Changing the interface of a nanobody against Silvibacterium acyl carrier protein

The starting design is a 125-residue nanobody, modelled with its CDR2 and CDR3 loops resting on helices and connecting loops of an acyl carrier protein from Silvibacterium. Every structure and effect described here comes from computational prediction, and none has been measured.

Target: MKDERNDTSEAEVMTYVKQQLGAVIGDPELLSTEITMDTTFNRDLELESIEFVALASRLRSKFGDRVNFVEFLATKNVDEVVSLTVGDVVRYVEICLRDEAMQEGAA

Starting design: QVQLQESGGGLVQPGGSLRLSCAASGLDFEDNAMGWFRQAPGKEREFVAMILVLIGRTDYADSVKGRFTISRDNGKNTVYLQMDSLKPEDTAVYYCAALPNFFKSSTDPRSYDSWGQGTQVTVSS

Predicted complex (target, then binder):
Amino acid sequence: MKDERNDTSEAEVMTYVKQQLGAVIGDPELLSTEITMDTTFNRDLELESIEFVALASRLRSKFGDRVNFVEFLATKNVDEVVSLTVGDVVRYVEICLRDEAMQEGAA
Amino acid sequence: QVQLQESGGGLVQPGGSLRLSCAASGLDFEDNAMGWFRQAPGKEREFVAMILVLIGRTDYADSVKGRFTISRDNGKNTVYLQMDSLKPEDTAVYYCAALPNFFKSSTDPRSYDSWGQGTQVTVSS
């Protein structure tokens, strides 16, 4: 069975996020590092906030204008922003894509 | 060089209000977490309020919630602390601080890279 349906899987989003993290940080060896849904941008990756903004821009370009990380972060308190994980980003992208598919579906 | 200059301190009676300003230069203002800290005589510097400048998300010490409001004006590279319903316990030197990466912890003064000289706030009858 093919899984080339309209839904983008967590694994597909995660793969793209990992690739873009390597590009943004400028370290292609990052892709050989174990990055999981629990990996934090601050503690584990030591990502600078300007690098996160660059990542967010790339994700919006790939997955569409519904992906808006300023709006996403605005829902979080400071502690949640400081402890933001790769999984938080992946799940947000999935929610945006699911909501788009539902809005385009016949009611 | 990052420079932070506080202003707006002074003497006020209990129940009064003050507005502190912190003008920042030498930094990419929107990339910063900006904070206010205070130090009373004989005490350690303590967290008061912070703002993630890019998105405007704020956090406050429990002791000031509902009385103090942090805000920013990106056009002026300035952060404000509106202090209402002031109490004698609020008497302290107030410091502005900057943290160039909003992912880092923002309530611990040791996390902040840059500091102003401080402005005195005295709440006394």

Numbering runs sequentially along each chain, with no antibody scheme. In the binder's CDR3, F103 lies among target F41, N42, L47, S49, F52, V81 and L84, with a backbone hydrogen bond to N42. Binder F102 rests on target S49 and V81, while binder N101 touches target E48 and hydrogen bonds to the backbone of L47 and S49.

In CDR2, M50, L52 and D59 gather around target V78, with L52 also reaching target V81 and D59 close to the like charge of target D79. Binder I55 meets target L73. Binder R57 lies along target K76 and N77 and hydrogen bonds to the backbone of A74 and K76. Each step below changes the binder and is compared with the working design, meaning the best one so far.

Following F103S, the binder is predicted to bind much more weakly, and the model cannot place it reliably. The phenylalanine sits in a largely hydrophobic hollow that includes target F41, L47, V81 and L84. A small, polar serine would presumably leave most of that space empty. The change is dropped.

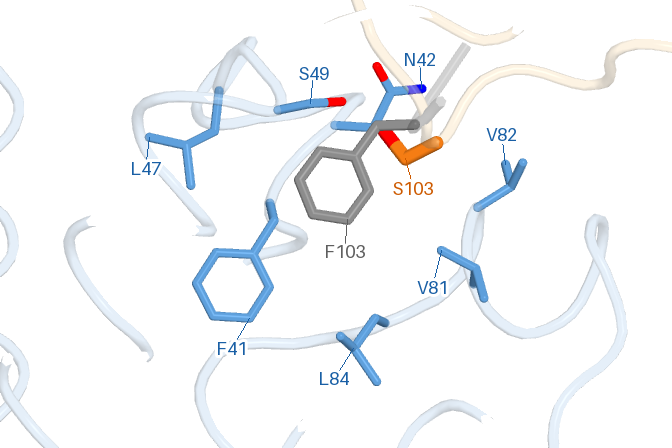
F103S near target F41, N42, L47, V81 and L84, with the old side chain in gray, the new one in orange and target residues in blue. Each close-up shows one of several predicted models, with close polar atoms joined by dashes; the text goes by what most predictions agree on, which may be fewer bonds.

S106I is flagged for a possible large loss of predicted affinity. Binder S106 has no consistent contact with the target, and the variant has no dependable docked structure, so the contacts do not explain this. A branched side chain might disturb the shape of CDR3, but that is a guess. Serine stays.

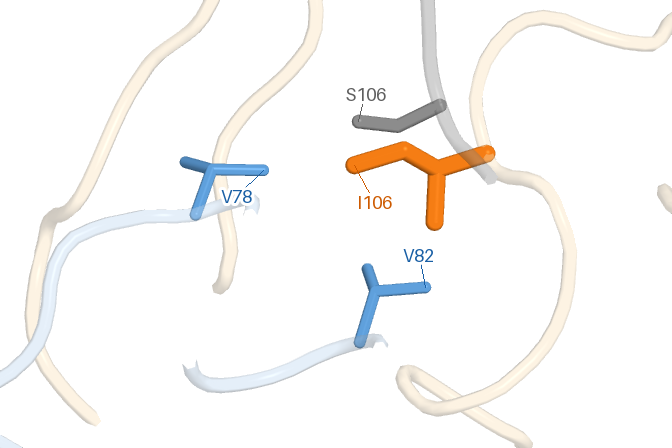
S106I, shown with target V78 and V82.

When D31L is introduced into CDR1, predicted binding improves greatly. The aspartate only grazes target S49 and I50, whereas leucine settles against both. Elsewhere, binder I55 gains target A74 and binder N101 gains a hydrogen bond to target S49, while binder D59 and F103 ease away from target V78 and S49 respectively. The likely benefit is that a charge, which is costly to bury, gives way to a side chain that can cover target I50. This becomes the working design.

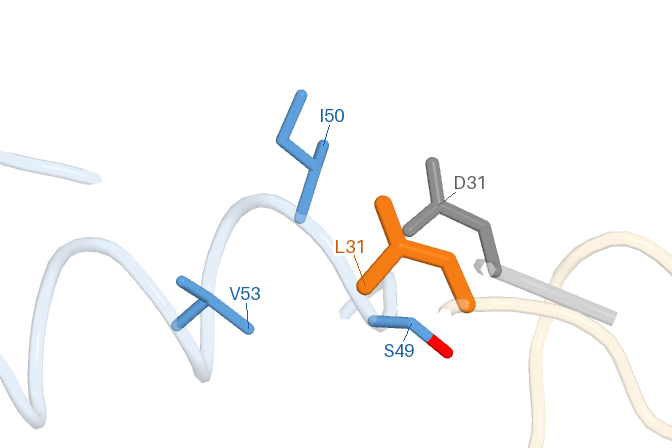
D31L beside target S49, I50 and V53.

Following L31Y, R57L and F102S together, modelled binding is much weaker, with no trustworthy placement. Three sets of contacts are at stake: binder L31 on target S49 and I50, binder R57 bonded to the backbone of target A74 and K76, and binder F102 on target S49, L73 and V81. This step cannot apportion the damage, and none of the changes is kept.

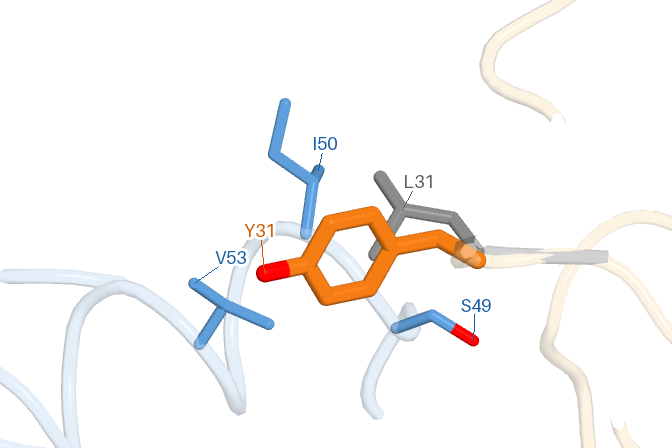
L31Y near target S49, I50 and V53, with the variant overlaid on the earlier design's pose.

N101S points to a possible loss of affinity in the model. Serine keeps the hydrogen bond to the backbone of target L47 but gives up asparagine's contact with E48 and its bond to S49. Binder I55 also loses target A74, and new contacts from binder L31 to target S49 and binder F102 to target F52 do not compensate. Serine is probably too short to engage this polar stretch fully, so N101 stays.

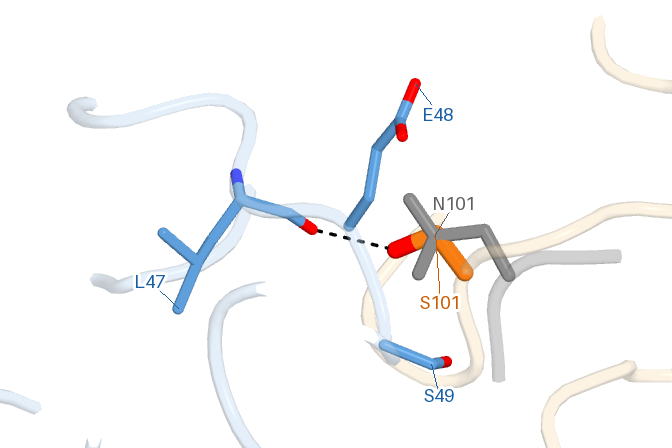
N101S against target L47, E48 and S49.

When N101Q goes into the working design, computed binding declines. Glutamine still lies against target E48, but the hydrogen bonds to L47 and S49 are gone. Gains nearby, including binder F102 on target F52 and binder K104 on target N42, are not enough. Since the amide is the same and only one carbon farther out, the position seems to depend on exact reach. Asparagine is retained.

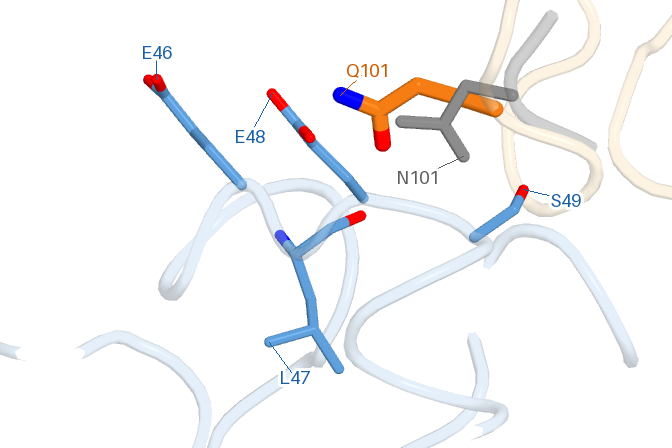
N101Q with target E46, L47, E48 and S49.

With L31F, R57N and F102I made together, the binder is expected to bind more weakly. F31 still covers target S49 and I50, and N57 finds the backbone of target L73 and K76. I102 keeps a backbone hydrogen bond to target S49 but loses the ring's packing against S49, L73 and V81, and its neighbour F103 slips off target F41 and L47. A loosened CDR3 is a plausible cause, though no single change is isolated. The set is dropped.

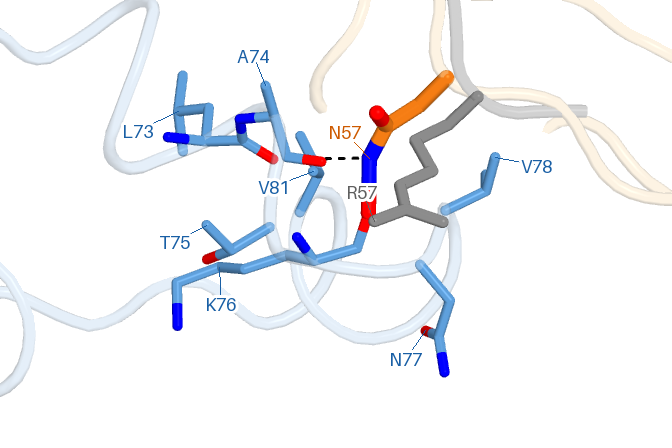
R57N among target L73, A74, K76 and N77.

F102L alone raises a flag for a large predicted drop in affinity. The phenylalanine spans target S49, L73 and V81, and with leucine the model finds no convincing arrangement. Hydrophobic character is apparently not sufficient here. The broad, flat ring may be needed to bridge those residues and support the loop, and it stays.

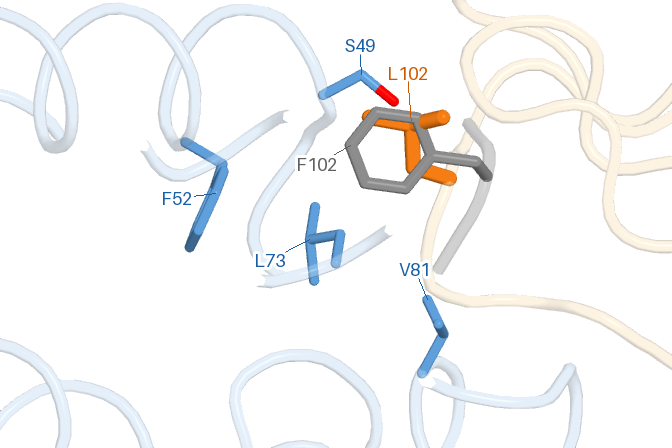
F102L near target S49, F52, L73 and V81.

When F103Y is introduced, predicted binding declines sharply, and the binder's position becomes uncertain. Tyrosine adds only a hydroxyl, but the hollow lined by target F41, L47, F52, V81 and L84 may offer it neither room nor a hydrogen bond partner. The working design keeps F103.

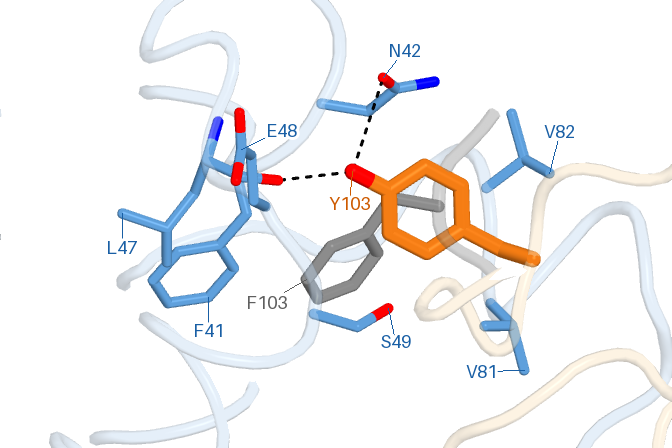
F103Y among target F41, N42, L47, S49 and V81.

Following D59F, the binder is predicted to hold the target more weakly. Aspartate only brushes target V78 in the working design, and phenylalanine does no more. Binder L31 gains a backbone hydrogen bond to target S49 and binder I55 gains target V70, so the contacts do not account for the decline. The change is not kept.

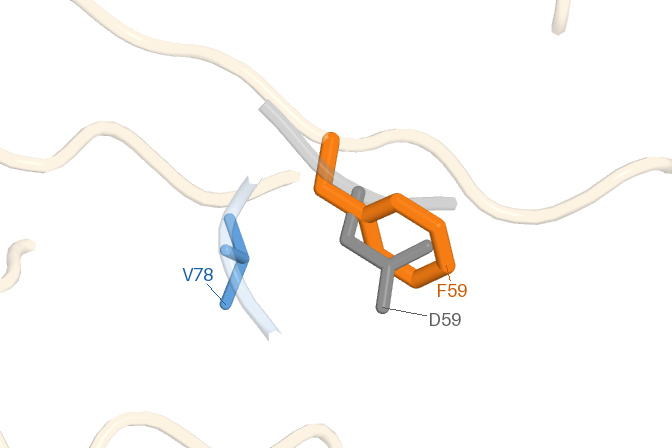
D59F next to target V78.

L31H looks like a possible neutral change for predicted affinity. Leucine rests on target S49 and I50, while histidine rests on I50 and V53 and has a backbone hydrogen bond to S49. This suggests that covering target I50 with a mostly uncharged side chain matters more than being strictly aliphatic. With no clear gain, L31 remains.

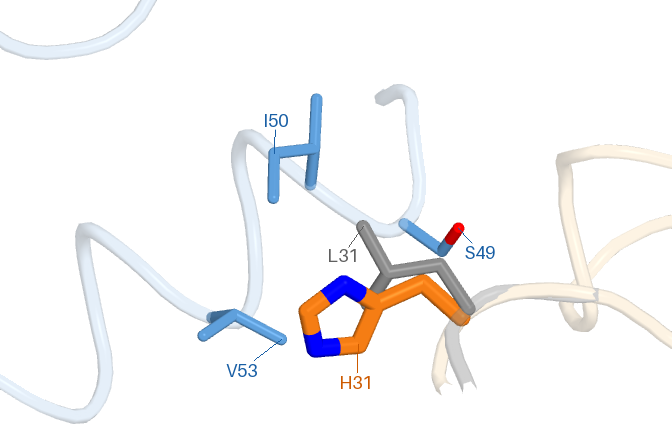
L31H beside target S49, I50 and V53.

When R57K is introduced, modelled binding holds steady. Arginine bonds to the backbone of target A74 and K76. Lysine keeps the A74 bond and also leans against that residue, so the K76 bond appears dispensable or is offset by the new contacts. The working design is unchanged.

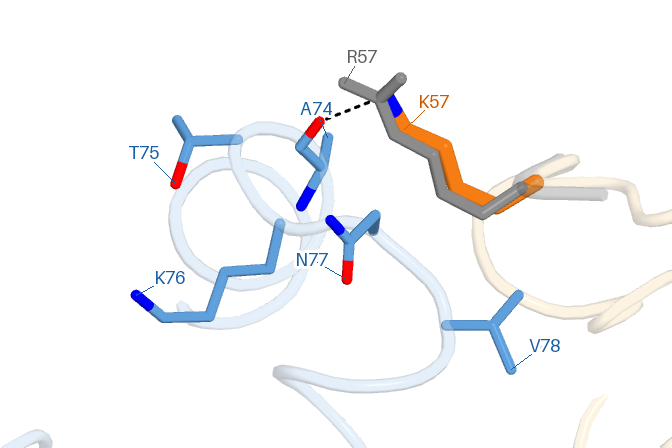
R57K along target A74, T75, K76, N77 and V78.

Following N101Y, F103Y and K104S together, expected binding is far weaker, and no reliable complex emerges. Before the changes, binder N101 bonds to target L47 and S49, F103 fills its hollow, and K104 just skims target N42. F103Y causes a large predicted loss by itself and could be enough to explain this, so little can be read into the other two. All are dropped.

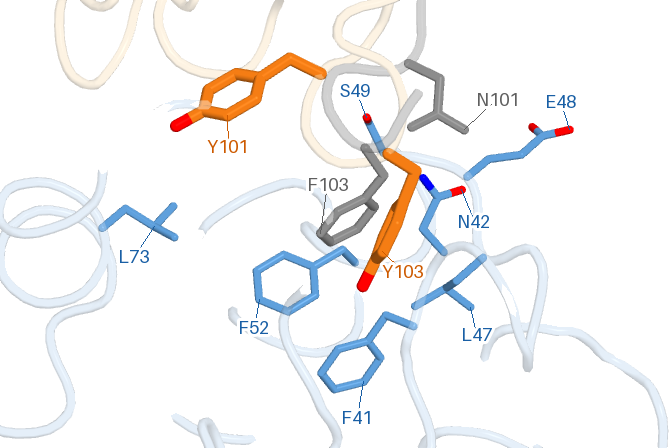
F103Y and N101Y with target F41, N42, L47, E48, S49 and F52.

The combination of L31G, N101G and S105R is flagged for a possible large loss of computed affinity, and the model cannot settle on a placement. The glycines remove the side chains that cover target I50 and engage target L47 to S49, and may also make the loops more flexible. Arginine adds bulk where binder S105 lightly meets target V78 and V82. Any of these could contribute, and none is carried forward.

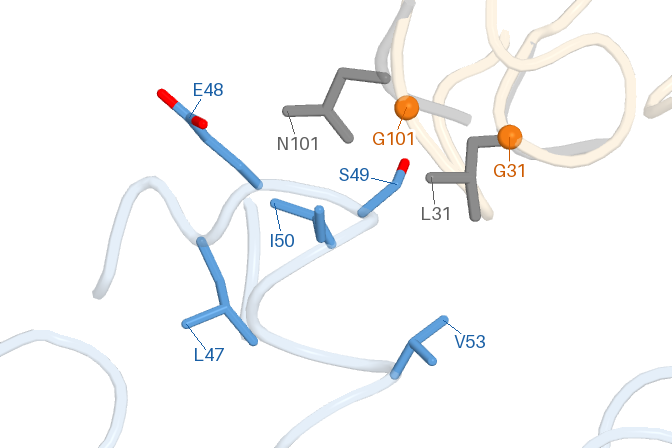
N101G and L31G near target L47, E48, S49, I50 and V53, with the variant overlaid on the earlier design's pose.

When I55V goes into the working design, predicted binding stays about level. Valine keeps isoleucine's contacts with target L73 and A74 and also touches V70. The patch seems to accept either branched hydrophobic side chain, and the change is not adopted at this step.

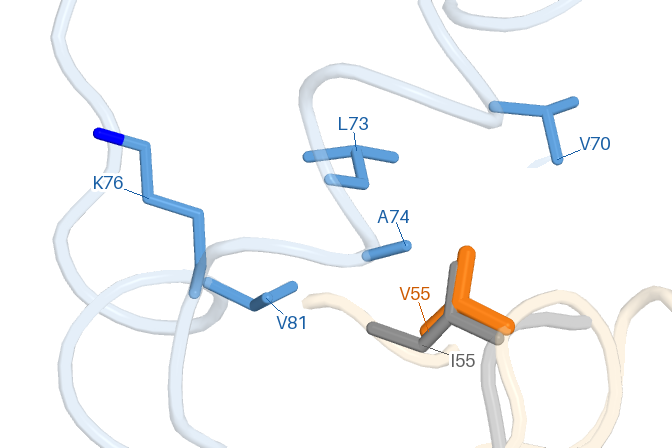
I55V against target V70, L73 and A74.

Following L52I, I55V and R57K together, the binder is predicted to bind more strongly. I52 sits on target V78 and V81 as leucine does, and V55 keeps target L73 and A74. K57 bonds to the backbone of target A74 and lies against A74 and K76, giving up the bond to K76. I55V and R57K are each neutral alone, but L52I is not tested alone, so the gain could come from it or from the combination. The similar contacts offer no clear explanation. All three enter the working design.

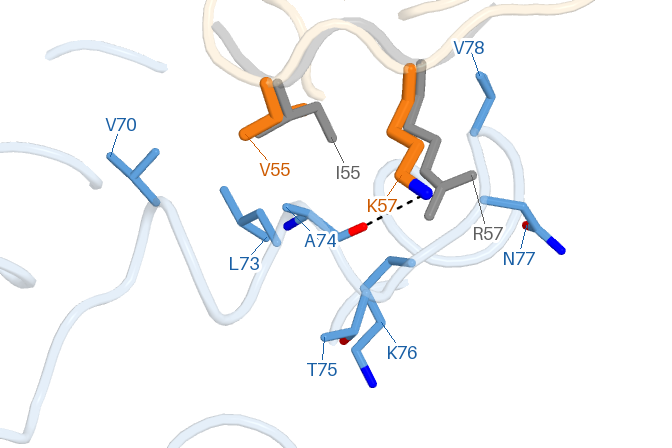
R57K and I55V with target V70, L73, A74, K76 and N77.

K57I registers in the model as a possible affinity gain. Isoleucine gives up the hydrogen bond to target A74 and the contact with K76, and nestles against A74, N77 and V78. A compact hydrophobic side chain may suit this surface better than a flexible charged one, whose hydrogen bond has to compete with water. I57 is carried forward.

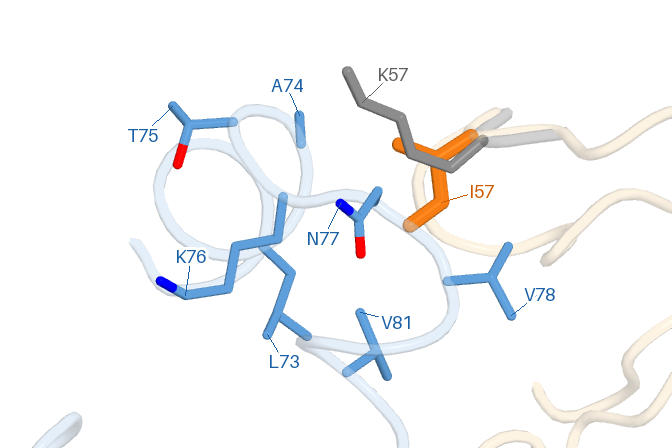
K57I beside target A74, K76, N77 and V78.

When F103K is introduced, computed binding falls steeply, leaving no credible docked structure. Lysine would put a charge where the ring meets target F41, L47, F52, V81 and L84, and its thin chain is a poor match for that shape. As with serine and tyrosine, the hollow seems to disfavor a polar group. F103 stays.

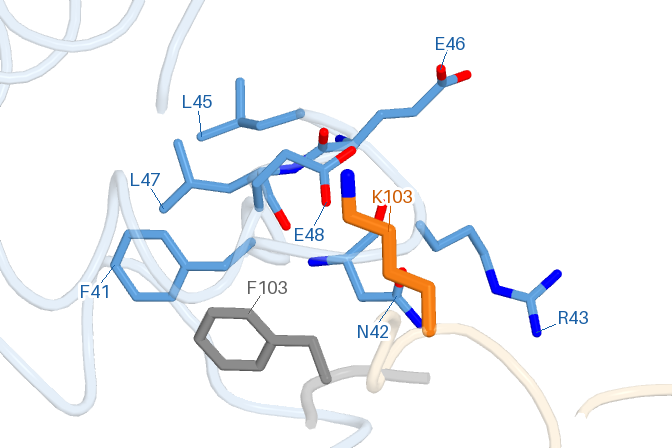
F103K near target F41, N42, E46, L47 and E48, with the variant overlaid on the earlier design's pose.

Following I57L, the binder is expected to bind about as strongly as before. Leucine touches target A74 and K76 where isoleucine touches A74, N77 and V78, and binder V55 loses target A74. The tie suggests that aliphatic character at this position matters more than the particular contacts with target N77 and V78. I57 is retained.

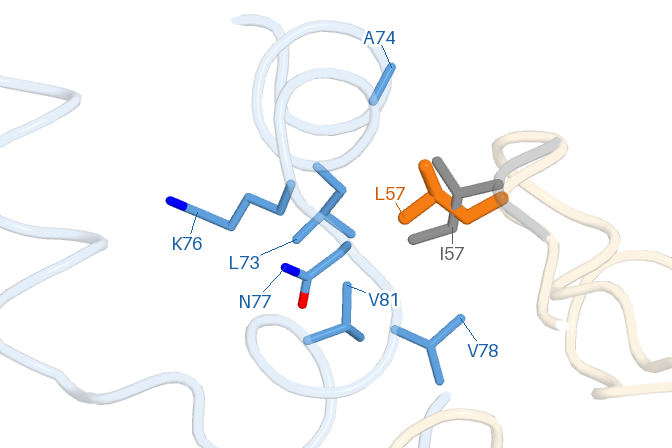
I57L with target A74, K76, N77 and V78.

The best design overall carries D31L, L52I, I55V and R57I relative to the start. It is predicted to bind far better than the starting design, and its interface is modelled with confidence.

Final design: QVQLQESGGGLVQPGGSLRLSCAASGLDFELNAMGWFRQAPGKEREFVAMIIVLVGITDYADSVKGRFTISRDNGKNTVYLQMDSLKPEDTAVYYCAALPNFFKSSTDPRSYDSWGQGTQVTVSS

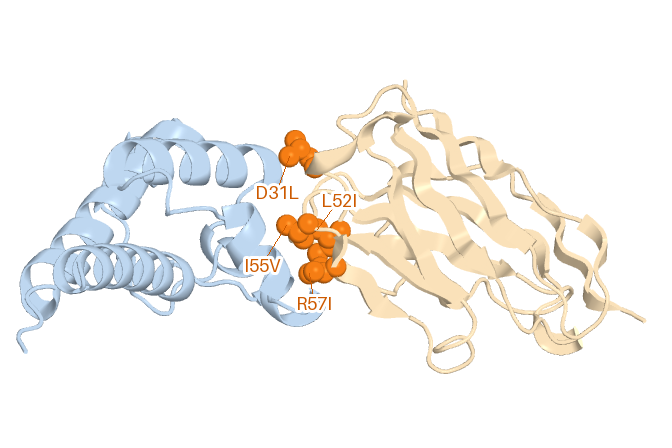
The whole final complex, with the target in pale blue, the binder in pale orange and the side chains that differ from the start as orange spheres.

Against this target, the predictions favor an interface built around binder N101, F102 and F103. Position 103 calls for a plain phenyl ring in the hollow formed by target F41, L47, F52, V81 and L84, and position 102 for another across target S49, L73 and V81. At 101, asparagine appears to have the reach to hydrogen bond along target L47 to S49, with both serine and glutamine doing worse.

Around that core, the predictions favor leucine or histidine over aspartate at binder position 31, covering target I50. In CDR2 they favor aliphatic side chains, with I52, V55 and either isoleucine or leucine at 57, joined by M50 and L54, spread over the target surface from V70 to V81. They argue against polar or charged groups at binder position 103, giving up the ring at 102, and assuming that hydrophobic bulk helps everywhere: D59F and S106I both lower predicted binding from positions that hardly meet the target.